User: The target is the gliding motility lipoprotein GldD from Polaribacter sp. SA4-12.

Target sequence: MIFSCASINQNSIKKDGAFEKLDSLKKTKRIINYSVKIDGKNWLSHNKITPEFGALYYYIKVAGDSVPSNYSTVSINIHSNRVNKGWQKPISIEDYLERFVKLKGKYKDFKNNIIDIKHTRYGKSYLVKFKDIRTYNYTNASFLFFYKNYGYAIEYSALDNYYDVFLSEVEKIVQSFKVEEK

Starting minibinder: MSDELLEELEDLIQEVPDEMAFIRKSAAVKVLELKKKGKISKKVVKKIFDDVDQEMEELQSDAREVIEELEEKS

Structure prediction before any mutation:
């Protein structure tokens, strides 16, 4: 119910013609059109998002456990976002970064550090390392890319004491990111 | 429709994956707490995972309802 929408300012939401624009957004997000190289020996997937919200989710496999005692203690959430303003496309990765930080910044105690990075396929990119009240014992690192009017985010989240342990492997996964062409 | 409303709708769609990640992280903390108390079992963990799956289905349903309500008010 409301928890899922509590972060949205519903009093500011007005629409006129939004159905056509929303339908266009849904069509844009129906297809997972990207991939990463991820080691199935170390990672499990848990993809429960319908196509219109488009995302992939992986979490670290626990040695000796069939699944669950470390569920989501170390995870990667990968998603793509169509153009930043419904009708308008982001002009640049900096426009996408600005929107990304604005959305994350809605949460109390948001603290972030933005680091310039480079992706081997997609060039100029950003790493947003952050914490907030909802994830206070996690360290989060979102690797942001921009390609052909889409923003892409690979978000690495780990409990604070595990963050450094998997960072190098995650960085390799990030560099393997590829948009699939038809 | 104003650009501001379209931005808010796009923000809602972009936030769903983040909210699902939060649901998963919350469940992970709960599992770790139960493990520390010696109250973990395969049955308890399965229940927690089933609850996560249900919350994710409800989240996506709730997000769609908000979108549809906005369409009705336009």
């Amino acid at each position: 119910m409301i928890f899922s929408c509590a972060s949205i300012n519903q009093n500011s939401i007005k629409k006129d013609g939004a159905f056509e624009k929303l339908d266009s957004l849904k069509k844009t997000k129906r297809i997972i059109n990207y991939s990463v190289k991820i080691d199935g020996k170390n990672w499990l997937s848990h993809n429960k998002i319908t196509p219109e919200f488009g995302a992939l989710y992986y979490y670290i496999k626990v040695a000796g456990d069939s699944v669950p005692s470390n569920y989501s203690t170390v995870s990667i959430n990968i998603h793509s976002n169509r153009v930043n303003k419904g009708w308008q496309k982001p002009i640049s990765i900096e426009d996408y970064l600005e929107r990304f930080v604005k959305l994350k910044g809605k949460y109390k105690d948001f603290k972030n550090n933005i680091i310039d990075i480079k992706h081997t396929r997609y060039g100029k990119s950003y790493l947003v390392k952050f914490k907030d009240i909802r994830t206070y014992n996690y360290t989060n690192a979102s690797f942001l890319f921009f390609y052909k009017n889409y923003g892409y985010a690979i978000e690495y989240s780990a409990l604070d004491n595990y963050y450094d342990v998997f960072l190098s492997e995650v960085e390799k996964i990030v560099q393997s990111f590829k948009v699939e062409e038809k | 429709m104003s650009d501001e409303l379209l931005e808010e709708l796009e923000d809602l769609i972009q936030e769903v994956p983040d909210e699902m990640a939060f649901i998963r992280k919350s469940a992970a903390v709960k599992v770790l707490e139960l493990k520390k108390k010696g109250k973990i079992s395969k049955k308890v963990v399965k229940k927690i995972f089933d609850d996560v799956d249900q919350e994710m289905e409800e989240l996506q349903s709730d997000a769609r309802e908000v979108i549809e309500e906005l369409e009705e008010k336009s």

All structures and binding changes here are computed predictions, not lab measurements. What do the binder swaps E19→K, M20→Q and L70→W do?

Model: This mutant ranks far worse, so the start remains the working design. In helix 1, E19 forms a salt bridge with target R134 and a hydrogen bond to Y107, while M20 rests against target I49. L70, in helix 2, has no stable contact. The mutant cannot be placed reliably, perhaps partly because lysine would repel R134.

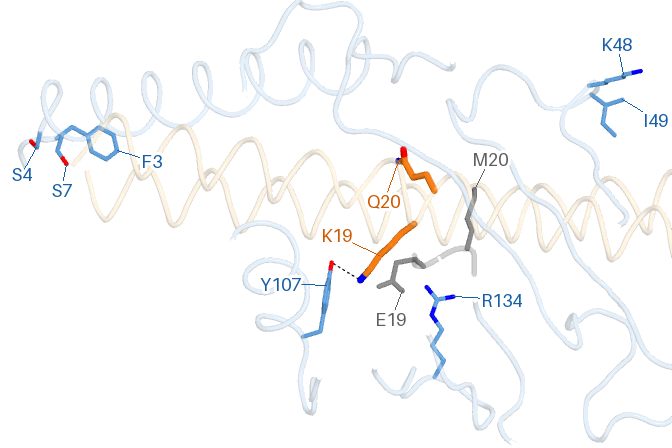
E19→K and M20→Q near target I49, Y107 and R134, with old side chains gray, new ones orange and target residues blue. These views use one predicted model apiece and draw its polar contacts as dashes; the discussion ignores those that don't recur across predictions.

User: What about L5→A, A28→P and V29→I?

Model: Computed binding goes down sharply, and no dependable pose emerges. Before the swaps, A28 sits against target S72, V29 grazes target Y138, and L5 has no lasting contact. Proline is the likeliest problem, since it could distort helix 1.

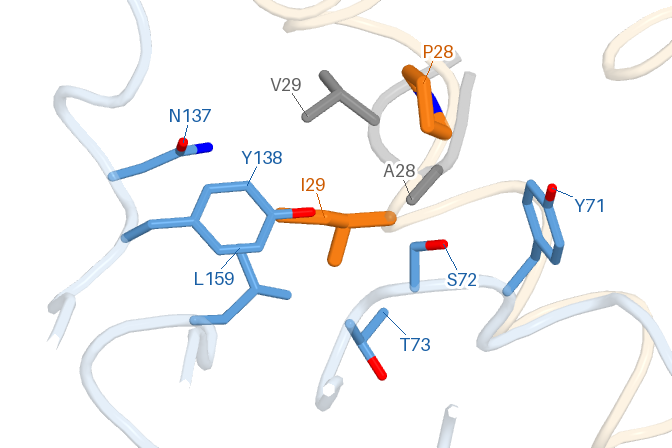
V29→I and A28→P, overlaid on the earlier pose near target S72, T73 and Y138.

User: And P17→V, K25→R and I67→V?

Model: The modelled interface improves, and this becomes the working design. V17 keeps proline's contact with target H79, loses A55, and may steady helix 1. R25 gives up lysine's hydrogen bonds to target N140 and S157 but adds a backbone hydrogen bond with Y138. In helix 2, V67 newly reaches target L25. The binder also shifts, gaining a hydrogen bond from Q14 to target H79 and losing E7's salt bridge to target K102. No swap can be credited alone.

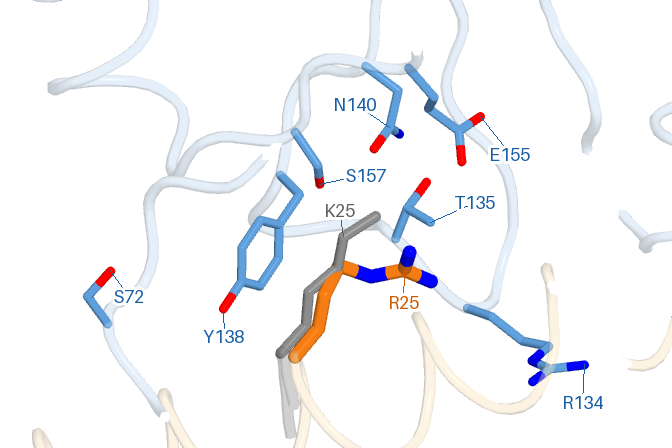
K25→R among target T135, Y138, N140 and S157.

User: How do E19→D, F22→E and E57→Y fare?

Model: The predicted effect is strongly negative. In the working design, E19 pairs with target R134 and F22 lies against that same arginine, while E57 in helix 2 has no steady partner. The mutant's placement is uncertain, but a shorter acid and a missing ring could both loosen the hold on R134.

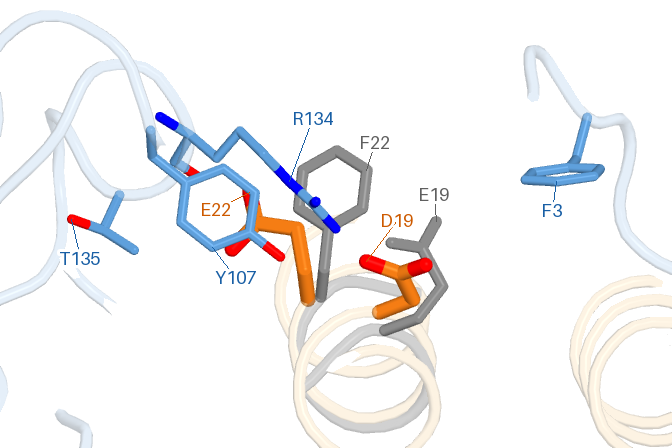
E19→D and F22→E, overlaid on the earlier pose beside target R134 and T135.

User: What happens with L6→Q, E10→D and A21→L?

Model: The mutant ranks much worse and has no convincing pose. L6 and A21 only brush the target, whereas E10 forms a salt bridge with target R30 and hydrogen bonds with N81 and the R82 backbone. Aspartate may be too short for that network, though leucine could also crowd target N77.

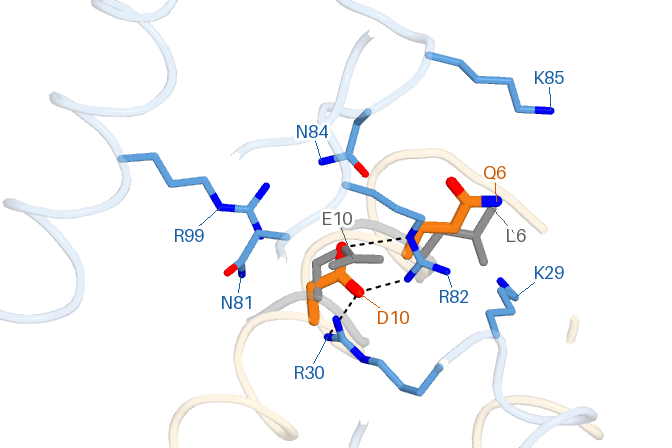
E10→D and L6→Q near target R30, N81 and R82.

User: How about D3→W, D11→I and E57→I?

Model: Computed binding is about unchanged, and the swaps are not kept. Near the start of helix 1, W3 spreads over target N84 through W87, where D3 meets only G86. I11 still touches target L103 but loses the salt bridge to R99, and I57 grazes target I49. As the pose shifts, M20 leaves target I49. The gains and losses may cancel.

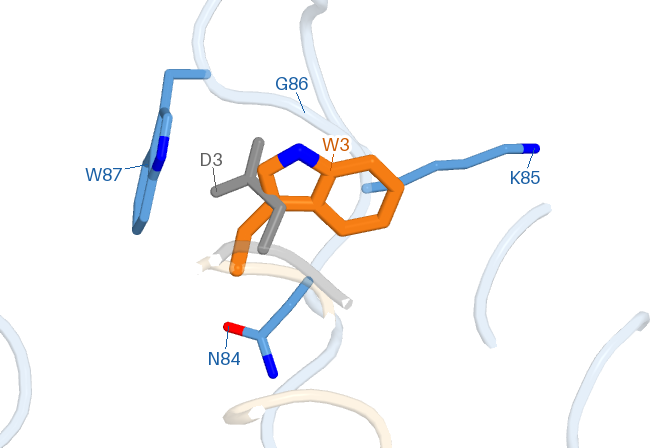
D3→W beside target N84, K85, G86 and W87.

User: What do R25→Y, K35→R and E57→L do?

Model: They are predicted to diminish binding greatly, leaving the binder's position unresolved. Beforehand, R25 lies against target Y138, and K35, late in helix 1, pairs with target D65. Since K35→R keeps its charge and E57 has no steady contact, a rigid ring replacing the flexible, positive R25 is the main suspect.

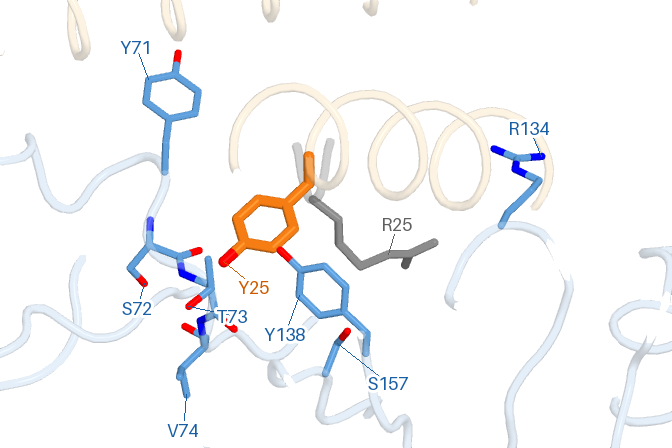
R25→Y, overlaid on the earlier pose near target R134, Y138 and S157.

User: And A28→R, V31→L and K47→R?

Model: The modelled interface deteriorates severely, with no trustworthy pose. V31 and K47 make no lasting contacts in the working design, but A28 nestles against the target loop at Y71 and T73. That spot probably lacks room for arginine.

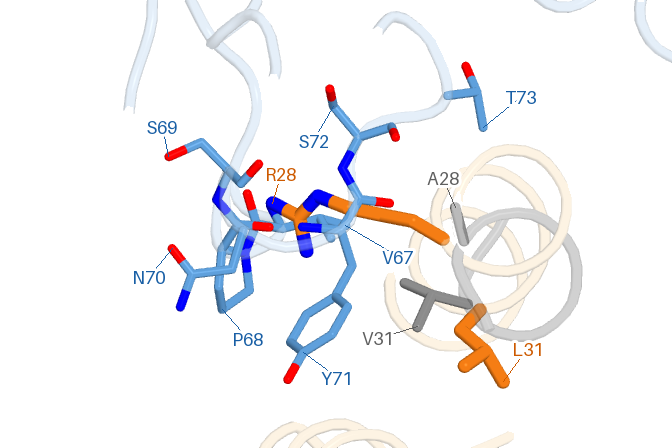
A28→R and V31→L, overlaid on the earlier pose along target V67 through T73.

User: What comes of E10→Q, F49→L and E57→Y?

Model: Computed binding drops steeply, and the mutant finds no reliable placement. Glutamine removes the charge that E10 offers target R30, and leucine removes the helix 2 ring that lies against target Y71. Either loss could matter, and an effect of Y57 cannot be excluded.

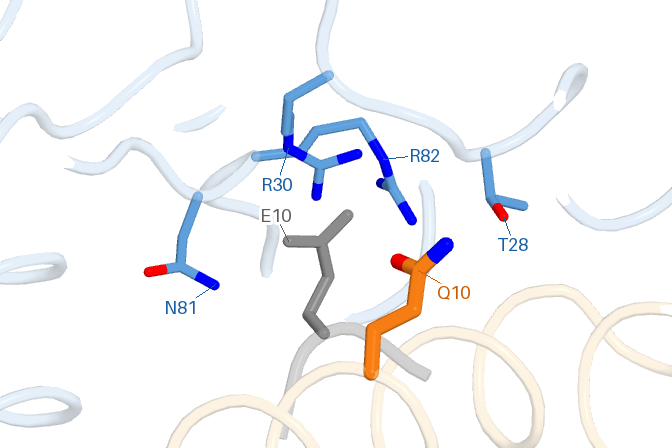
E10→Q, overlaid on the earlier pose near target R30, N81 and R82.

User: What about Q14→F, L32→Y and F49→Y?

Model: This mutant ranks better and becomes the working design. F14 trades glutamine's hydrogen bond to target H79 for broader packing against H79, N81, F100, L103 and K104. Where L32 only skims target T73 and L159, Y32 settles against both and reaches Y162. Y49 stays on target Y71 and adds S69, but loses a backbone hydrogen bond. The pose shifts, bringing binder M56 onto target Y71. The larger rings plausibly fill the surface better, though their separate contributions are unknown.

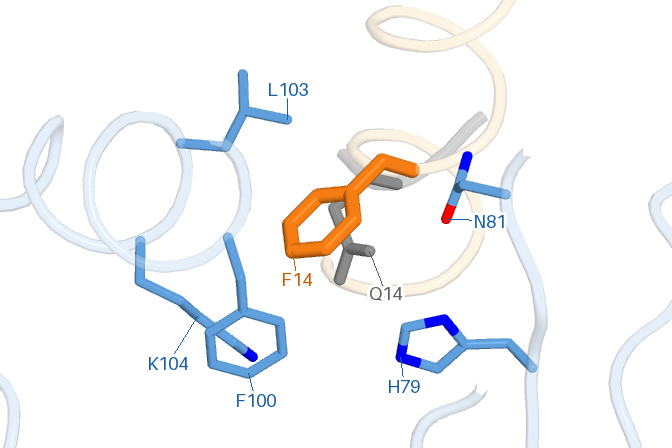
Q14→F among target H79, N81, F100, L103 and K104.

User: How do D11→E, F14→G and A28→N fare?

Model: The predicted effect is heavily negative, and no clear pose remains. Glycine removes F14's packing around target F100 and tends to destabilize helices. Asparagine may crowd target Y71 through T73, where A28 fits. D11→E looks milder, retaining the charge that pairs with target R99.

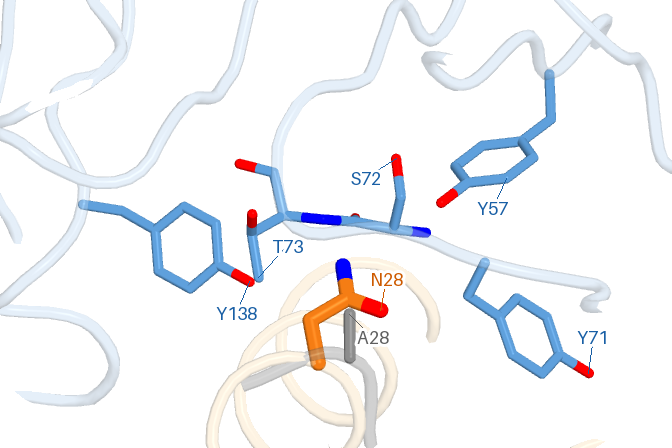
A28→N, overlaid on the earlier pose beside target Y71, S72 and T73.

User: And D18→Q, F22→P and V66→H?

Model: The mutant ranks far worse. Q18 avoids D18's like-charge encounter with target E155, but exchanges the salt bridge to K104 for hydrogen bonds with H79 and K104. P22 touches target R134 but not T135, and position 66 still has no stable contact. Binder R25 gains a salt bridge to target E155, while F14 loses target K104. The lost charge pair and a mid-helix proline may outweigh the gains.

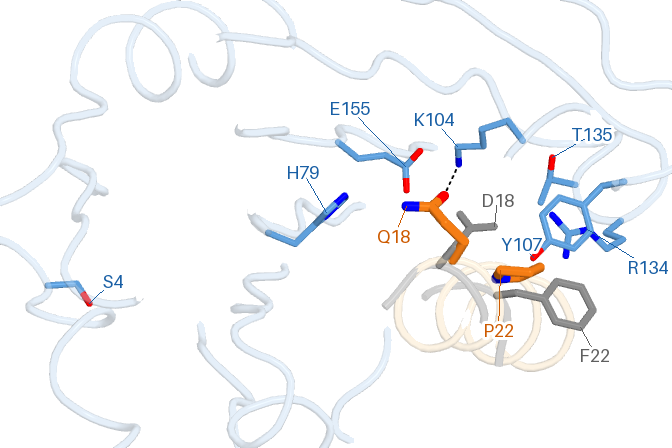
D18→Q and F22→P near target H79, K104, R134 and E155.

User: What happens with R24→A, E33→M and E69→D?

Model: Computed binding goes far down, with no credible pose. E33 and E69 have only glancing contacts beforehand, whereas R24 in helix 1 lies against target Y57 and Y71. Alanine probably cannot reach those rings.

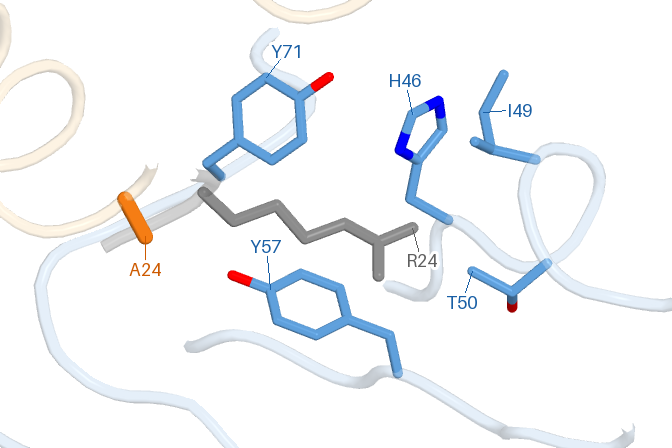
R24→A, overlaid on the earlier pose near target H46, Y57 and Y71.

User: How about F14→L, R25→F and V66→I?

Model: These swaps are predicted to diminish binding sharply, and the pose becomes uncertain. Leucine may underfill F14's site around target H79 and F100. Phenylalanine replaces R25 beside target Y138, echoing the tyrosine mutant and suggesting that rings suit this position poorly. V66 has no steady contact to lose.

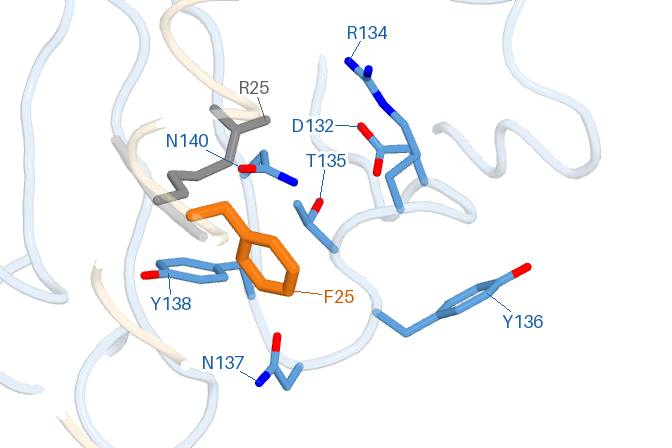
R25→F, overlaid on the earlier pose near target R134, T135 and Y138.

User: What do E10→R, I13→T and E71→Q do?

Model: The modelled interface deteriorates greatly. R10 still touches target N81 and R82, but loses the hydrogen bonds and the R30 salt bridge, and puts positive charge near target R99. T13 keeps target F53 but loses R30, and Q71 drops faint contacts with target K27 and T28. The pose shifts too. Charge reversal at position 10 seems the likeliest cause.

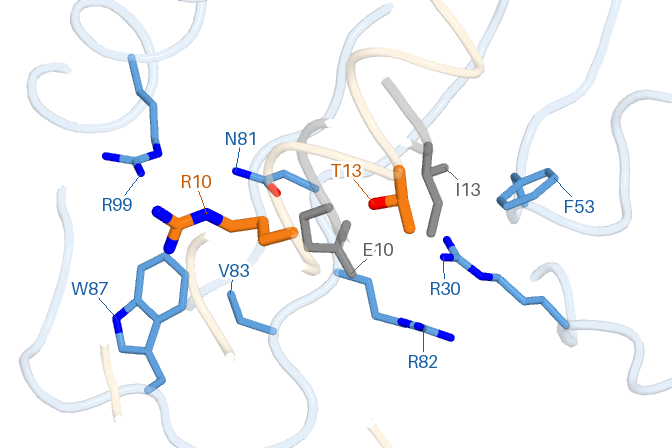
E10→R and I13→T near target R30, F53, N81 and R99.

User: Which design comes out best, and what does this target want?

Model: The working design carrying Q14→F, P17→V, K25→R, L32→Y, F49→Y and I67→V ranks far better than the start, with a confidently predicted interface.

Final sequence: MSDELLEELEDLIFEVVDEMAFIRRSAAVKVYELKKKGKISKKVVKKIYDDVDQEMEELQSDAREVVEELEEKS

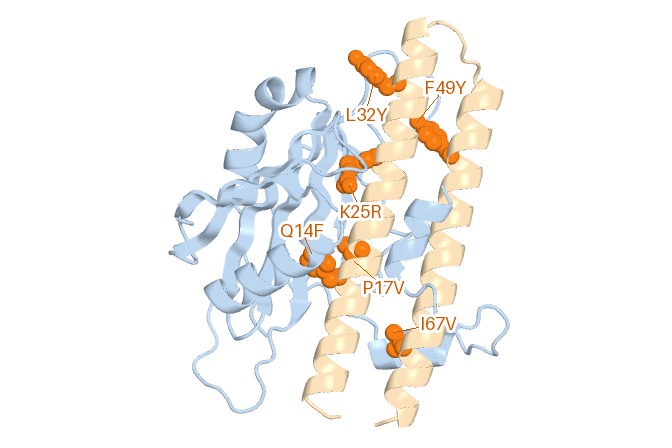
The final complex, with the target pale blue, the binder pale orange and side chains that differ from the start as orange spheres.

Because the swaps come in groups, preferences at single positions are inferences. The predictions favor a helix 1 that offers acids to the target's positive residues: E10 to R30, D18 to K104 and E19 to R134. Mutants that shorten, neutralize or reverse E10 all rank far worse, whereas D11's salt bridge looks more negotiable.

They also favor aromatic packing, with F14 near target H79 and F100, F22 on target R134, Y32 by target L159 and Y162, and Y49 from helix 2 on target Y71. Arginine appears to suit binder positions 24 and 25, against target tyrosines, and small alanine suits position 28, against the target loop. The changes to avoid are prolines within helix 1, larger residues at 28, rings at 25, trimming F14 or R24, and positive charges at 10 or 19.